# Reviewing a minibinder against the DinB protein

The site on damage-inducible protein DinB from Pseudomonadota poses a mixed chemical problem. Its helices set histidines and charged side chains beside nonpolar ones, while its loops present both hydrophobic groups and exposed backbone. A binder has to cover the nonpolar surface without leaving buried polar groups unpaired.

Target sequence: MQALLPTLFQAKAWANQQLFALLEQQLQALAADTQTAAVRMLNHVWLVEQIFQANLQQQPHGFEALNTPDTPTLAALQARQQASDAWYQQYLRSMDASQLGEAVDFRFVDGKPGRMQRCEMLLHLITHGSYHRGMVGRMLAEAGIRPPKDSLTIFLHQTA

Starting 80-residue minibinder: SRAAARRALRRLLERGYSPAEAAQRLYERFGRNPRSGLTRLERAAAASFAQLMRELRGKGLSRRSVLRNFDMIFDLANDQ

Backbone model:
Amino acid sequence: MQALLPTLFQAKAWANQQLFALLEQQLQALAADTQTAAVRMLNHVWLVEQIFQANLQQQPHGFEALNTPDTPTLAALQARQQASDAWYQQYLRSMDASQLGEAVDFRFVDGKPGRMQRCEMLLHLITHGSYHRGMVGRMLAEAGIRPPKDSLTIFLHQTA
Amino acid sequence: SRAAARRALRRLLERGYSPAEAAQRLYERFGRNPRSGLTRLERAAAASFAQLMRELRGKGLSRRSVLRNFDMIFDLANDQ
């Protein structure tokens, strides 16, 4: 039986690669504020992934907001997102079903308590990332740029 | 509240303040004031918005674009 979470994180990494490759070529064609909006939206996704990296490991983190004060360069953000995608794929290789079913206590950035199973925390990152990649895709489409493919069905029917 | 901050931003822009100056005044009035009616994360968002408008200085942003950027930053402020 194929494990669903590893497949979803492989699809997320693929979708990120497609989007960042398109932005490498097309970001400068967008209006200046749209360029910053797109990058800051993806930076928000990356930062939430870092928060949950720490929460999944029950380790402290220093994040006090859900974005950074400065807007990173696209190249720097691409590298950060690639590292995060690699980390999550390795994390899932190290986990078994029992560990993924275990609940973790953590704190949201505003200090409110959270308690979720590891698998639910990981699913959150999948749905959260997809939502915001879709918003960036909308920014591209409104500027007349076709968004990249992002569907799980396309990922699953890709040939090597 | 966030709505009050947004109305204040609109009025500052209508009075002719640049986006960067309007955003800085918004931050001073709402972002640095714990009693402003913003959450802690929204106060941090006000700081990020001021930084963004400084980064975009001289780019000729319309009032509509400035308000759109405000909305996006504040929408993300609580998206955990």

All structures and binding outcomes here were computed, and none was checked by experiment. Each design was made from, and compared with, the best design so far. Substituted positions always belong to the binder.

## 1. M72F and D79N

Binder M72 lay against target A37 and M41, and D79 hydrogen-bonded to target H44, H128 and H132. Replacing both was predicted to destabilize the complex greatly. F72 moved to target M139, while N79 kept a side-chain bond to H132 but held H44 and H128 only through its backbone. Either the displaced packing or the missing carboxylate could account for the loss.

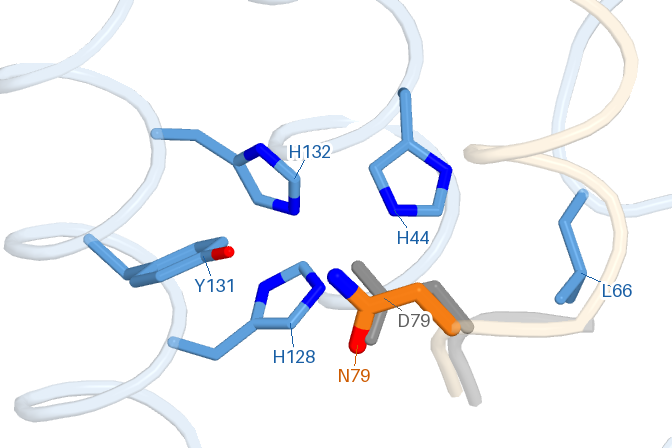
D79N is shown with the old side chain in gray, the new one in orange, and target residues including H44, H128 and H132 in blue. Here and below, any dashes link polar atoms that lie close in one sampled model; a bond that most other predictions lack is treated as absent in the text.

## 2. L76A and Q80F

Binder L76 covered target M41 and H44. The terminal Q80 rested on target L66 and F108 and hydrogen-bonded to H124 and the V109 backbone. The substitutions were expected to reduce affinity sharply, and the binder could not be placed reliably. Alanine offers less nonpolar surface and phenylalanine has no amide, but neither could be singled out.

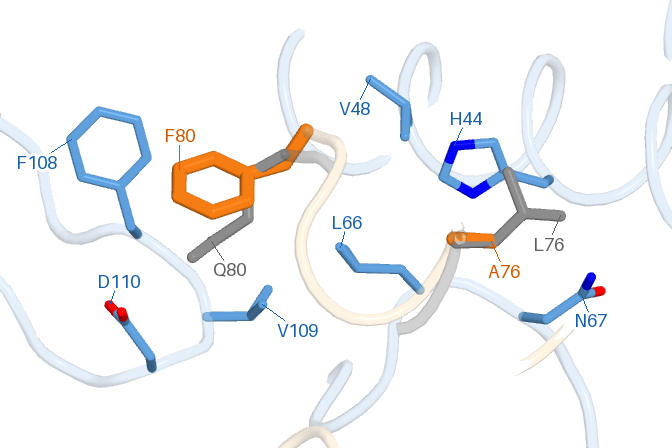
Q80F and L76A are shown near target H44, L66, F108 and V109.

## 3. T39S and N69M

Binder T39, in a loop, had no lasting contact, while N69 on helix 4 hydrogen-bonded to target D33. This pair was expected to enhance affinity. M69 only grazed target D33, T36 and A37, but binder S65 took over the bonding to D33. That arrangement may have added a little nonpolar cover while keeping the aspartate paired, although T39S could also have contributed. Both substitutions were carried forward.

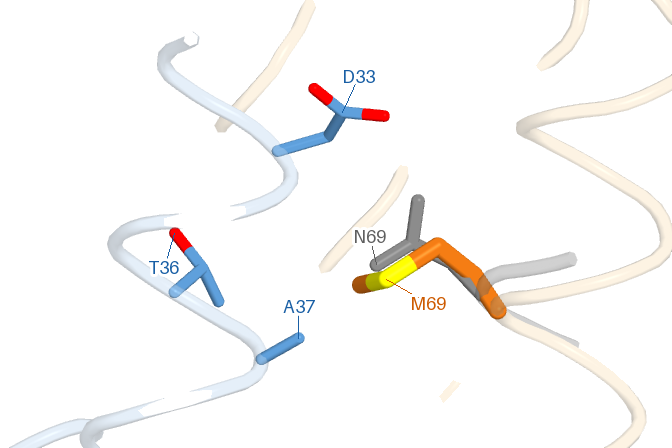
N69M is shown beside target D33, T36 and A37.

## 4. L52V and A77E

Binder L52 on helix 3 leaned on target T36 and R40, and A77 on helix 4 brushed target L66. Together the substitutions were predicted to stabilize the complex. V52 kept only the R40 contact, and E77 remained peripheral. Binder M69 now settled against target D33 and T36, and binder E55 bonded to target T71, though binder Q51 lost its bond to the target P69 backbone. The smaller valine perhaps let its neighbors approach more closely. Both substitutions were kept.

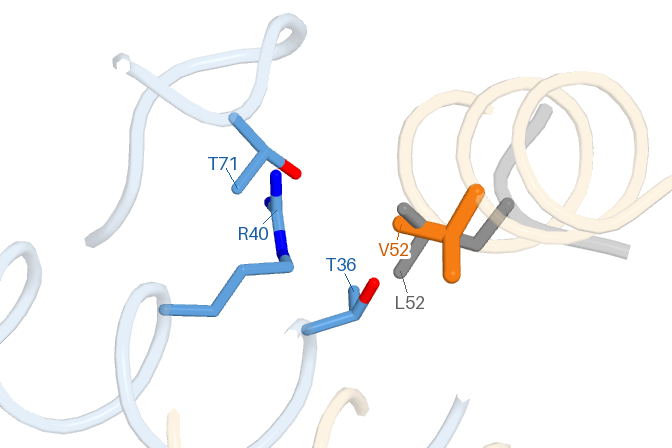
L52V is shown with target T36, R40 and T71.

## 5. E77Y and Q80F

Binder E77 scarcely reached target L66, whereas Q80 sat among target L66, F108 and V109. A large destabilization was predicted, with no dependable binding geometry. Q80F had now appeared in two such designs, which made it a suspect without isolating it.

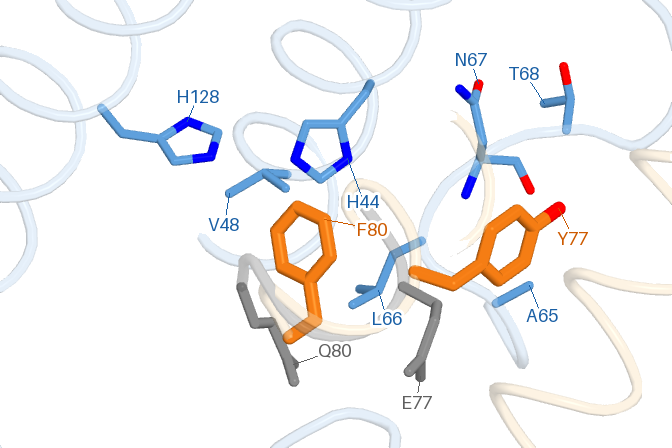
Q80F and E77Y are laid onto the earlier design's pose, near target H44, V48, L66 and N67.

## 6. V52A and R63A

Binder V52 touched target R40, and R63 on helix 4 had no regular target partner. Predicted affinity was essentially unchanged, and neither substitution was adopted. Neither alanine made a lasting contact, suggesting that the valine's direct packing contributed little.

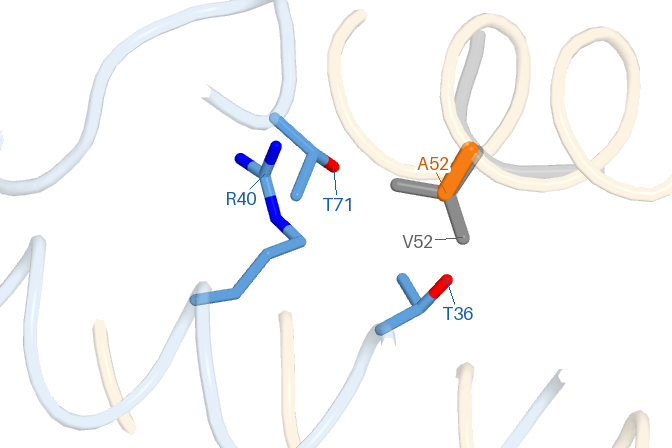
V52A is shown with target T36, R40 and T71.

## 7. M69L and Q80Y

Binder M69 spanned target D33, T36 and A37, while Q80 engaged target L66, F108, V109 and H124. The complex was predicted to be about as stable as before, so the best design so far stood. Y80 reproduced the glutamine's packing and hydrogen bonds. L69 lost T36, while binder R68 gained a salt bridge to D33. An aromatic ring could evidently fit at position 80, perhaps because tyrosine, unlike phenylalanine, can donate a side-chain hydrogen bond.

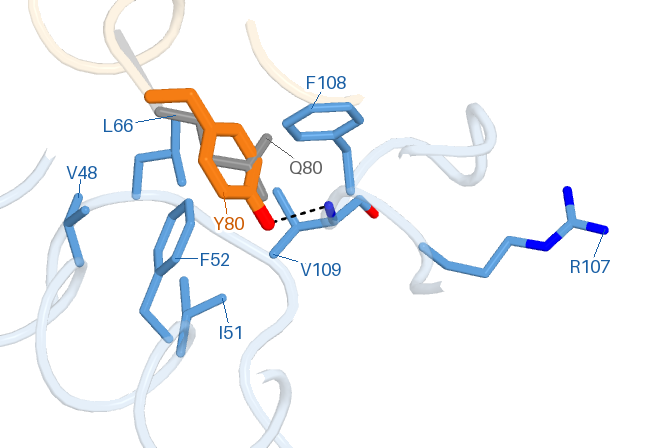
Q80Y is shown among target V48, F52, L66, F108 and V109.

## 8. K59I and M72K

Binder loop residue K59 lay on target A32, and M72 on target A37 and M41. This design was expected to reduce affinity severely and yielded no trustworthy pose. Placing a charged lysine on that nonpolar patch was a plausible cause, although K59I was not tested separately.

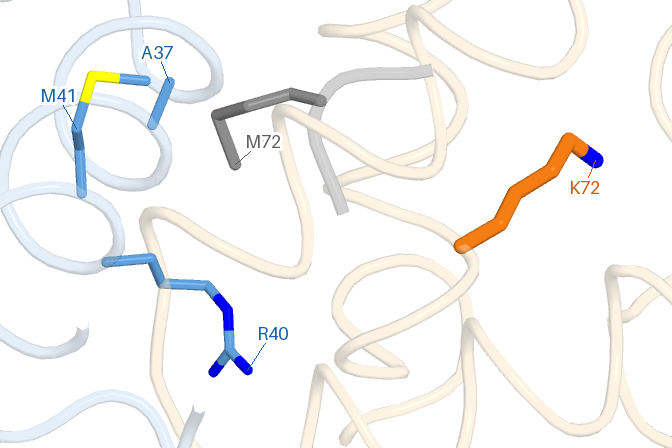
M72K is laid onto the earlier design's pose, beside target A37, R40 and M41.

## 9. E77D and D79R

Binder E77 skimmed target L66, and the D79 side chain bonded to target H128 and H132. The substitutions were predicted to destabilize the complex. R79 gave up those bonds and lay against target Y131, D77 stayed marginal, and binder S65 released target D33. Arginine, a long, positive donor, probably could not replace a compact acceptor among the histidines.

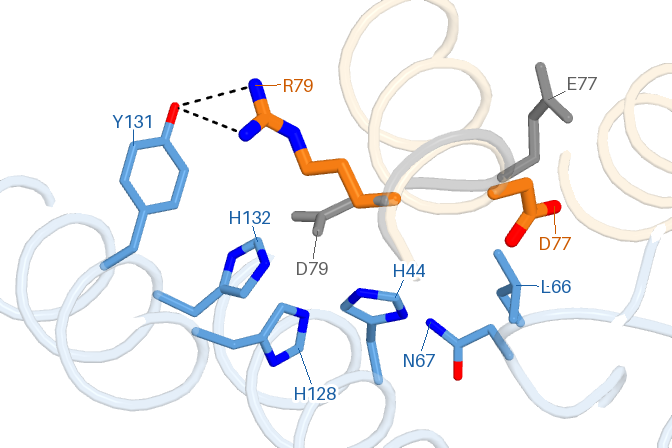
D79R and E77D are shown with target L66, H128, Y131 and H132.

## 10. D79E and Q80I

Binder D79 bridged target H128 and H132, and Q80 bonded to the target V109 backbone. Reduced affinity was expected for this pair. E79 lost H128, while I80 reached target V48 and F52 but lost the V109 bond. Keeping the charge and adding hydrophobic contact apparently did not make up for well-placed hydrogen bonds.

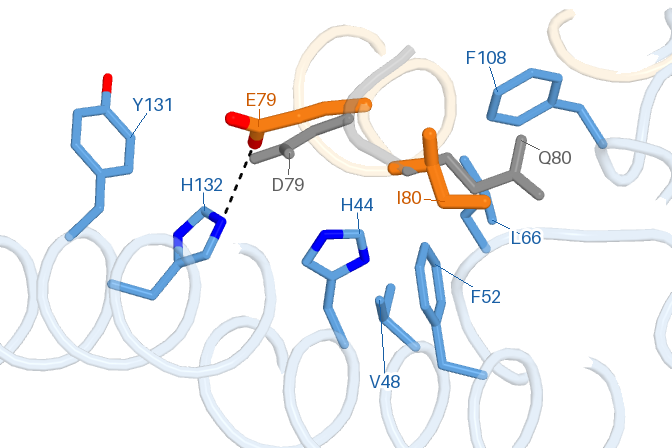
Q80I and D79E are shown near target H44, V48, F52, F108 and H132.

## 11. V52E and E77F

Binder V52 rested on target R40, with E77 at the fringe of target L66. The prediction was a strongly destabilized complex. Yet E52 formed a salt bridge with target R40 and a bond to target T71, and F77 met target A65 and N67. Meanwhile binder E55 lost its T71 bond, and binder M69 and M72 lost target A37 and M41, respectively. The new contacts may have displaced more valuable ones.

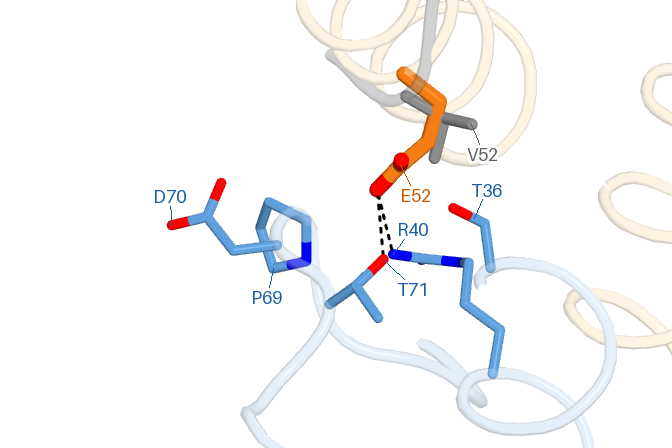
V52E is shown with target T36, R40, D70 and T71.

## 12. E55T and M69Y

Binder E55 hydrogen-bonded to target T71 despite the nearby negative charge of target D70, and M69 covered target D33, T36 and A37. Changing both was expected to reduce affinity greatly. T55 had no lasting contact. Y69 bonded to the A37 backbone but left T36, and binder S65 lost its D33 bond. Any relief of charge repulsion seemed outweighed by lost bonds or the ring's bulk.

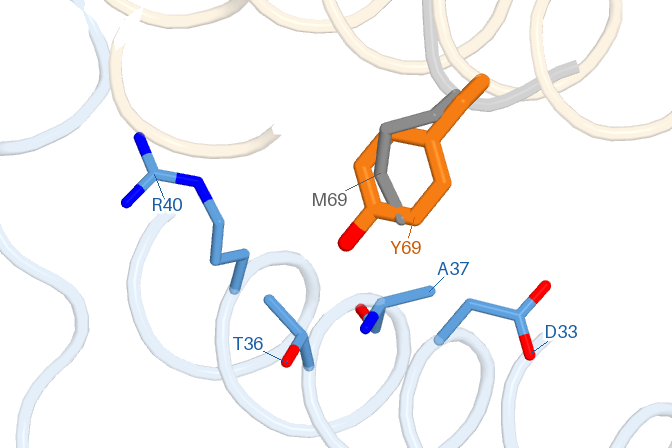
M69Y is shown beside target D33, T36, A37 and R40.

## 13. L76Y and D79N

Binder L76 lay against target H44, near the bonds from D79 to target H128 and H132. This design was predicted to destabilize the complex. Y76 shifted to target M41, Y131 and M135, and binder E77 gained a salt bridge to target R40. N79 made only backbone bonds, to H44 and H128, which again pointed to the missing carboxylate as a likely cost.

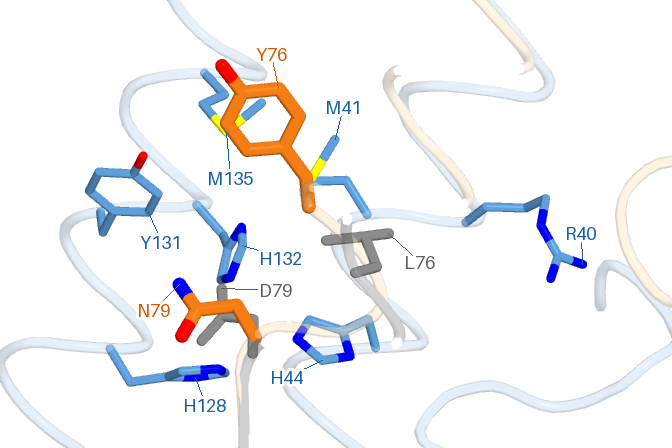
D79N and L76Y are shown with target M41, H44, H128, Y131 and H132.

## 14. R40P and V52M

The binder's R40, on helix 3, bonded to the target backbone at E64 and V109, while V52 touched the target's own R40. A steep reduction in affinity was expected. P40 made no lasting contact, and binder M69 lost target T36 and A37. M52 packed much as the original leucine had. Proline removes the arginine's donors and restricts the backbone, so it was a likely contributor, though renewed bulk at position 52 may have mattered too.

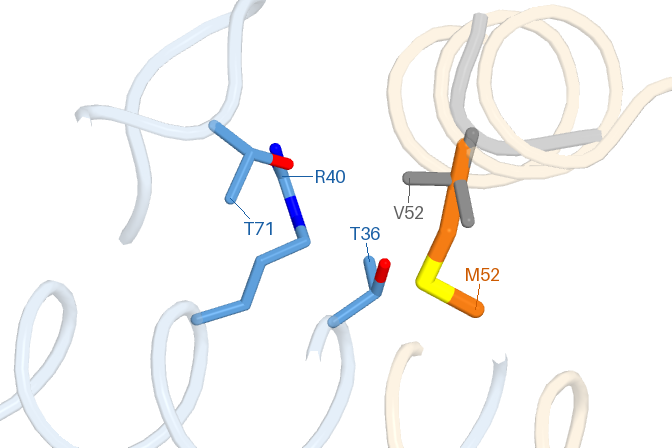
V52M is shown with target T36, R40 and T71.

## 15. M69F and E77D

Binder M69 lay across target D33, T36 and A37, and E77 lightly touched target L66. The pair was predicted to destabilize the complex severely. Both new residues kept the same partners, so the contacts did not explain the result. Alongside design 12, it hinted that a rigid ring suited position 69 poorly.

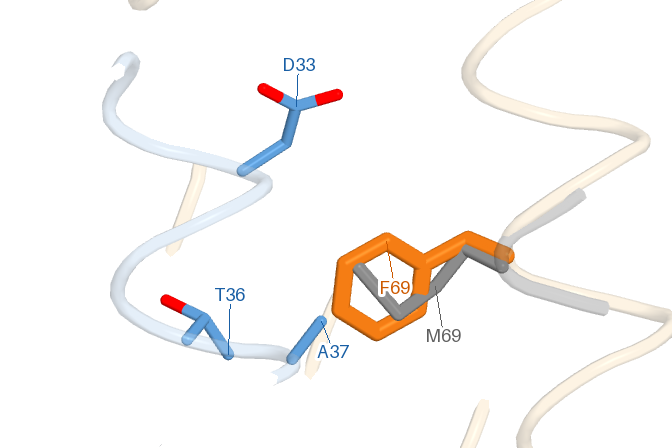
M69F is shown beside target D33, T36 and A37.

## 16. L41Y and D79N

Binder L41 on helix 3 touched target D110, and D79 bonded to target H44, H128 and H132. These substitutions were expected to reduce affinity. Y41 added packing and bonds to the target V109 and D110 backbone, but binder Q80 and R40 lost their bonds to target V109 and E64, respectively. N79 again bonded only through its backbone. Competition for the loop, the lost carboxylate or both may have been responsible.

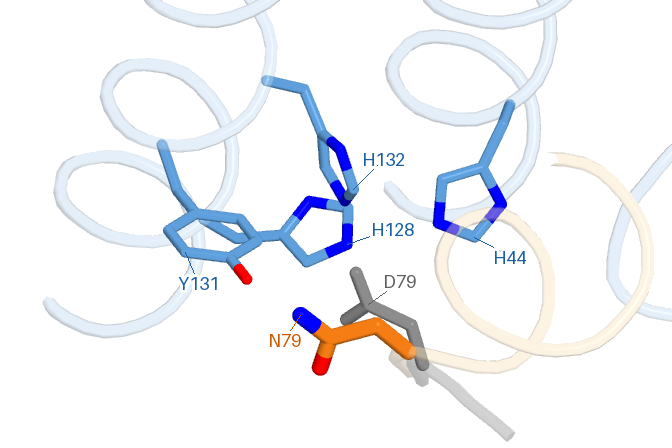
D79N is shown with target H44, H128, Y131 and H132.

## The resulting design and what the site favors

Design 4, carrying T39S, L52V, N69M and A77E, was the best overall and was predicted to form a far more stable complex than the starting design.

Final sequence: SRAAARRALRRLLERGYSPAEAAQRLYERFGRNPRSGLSRLERAAAASFAQVMRELRGKGLSRRSVLRMFDMIFDLENDQ

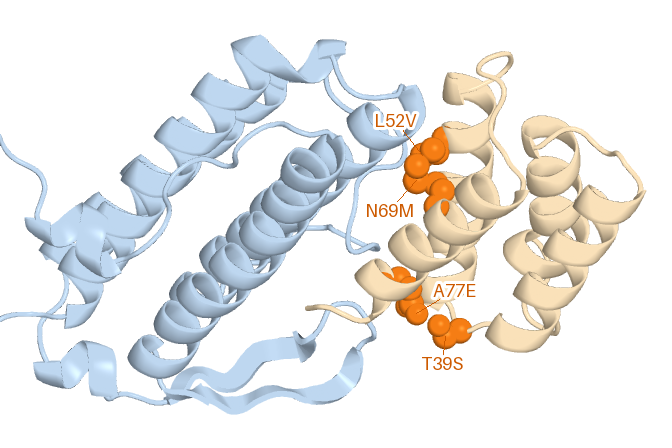
The whole final complex is shown with the target in pale blue, the binder in pale orange, and side chains that differ from the start as orange spheres.

Because substitutions came in pairs, preferences at single positions remain inferences. The predictions favor aspartate at binder position 79, facing target H128 and H132, since every design with asparagine, glutamate or arginine there fared worse. At position 80 they favor a side chain that both packs and bonds to the target V109 backbone, as glutamine and tyrosine did.

Along binder helix 4, they favor nonaromatic hydrophobic residues: methionine or leucine at 69, methionine at 72 over target A37 and M41, and leucine at 76 against target H44, with binder S65 pairing target D33. On binder helix 3, they favor R40 and E55 as hydrogen-bonding partners for the target's loops, and a small residue at 52.

The predictions argue against rings at binder positions 69, 72 and 77, lysine at 72, phenylalanine at 80 and proline at 40. They also discourage adding contacts at the expense of existing hydrogen bonds and methionine packing.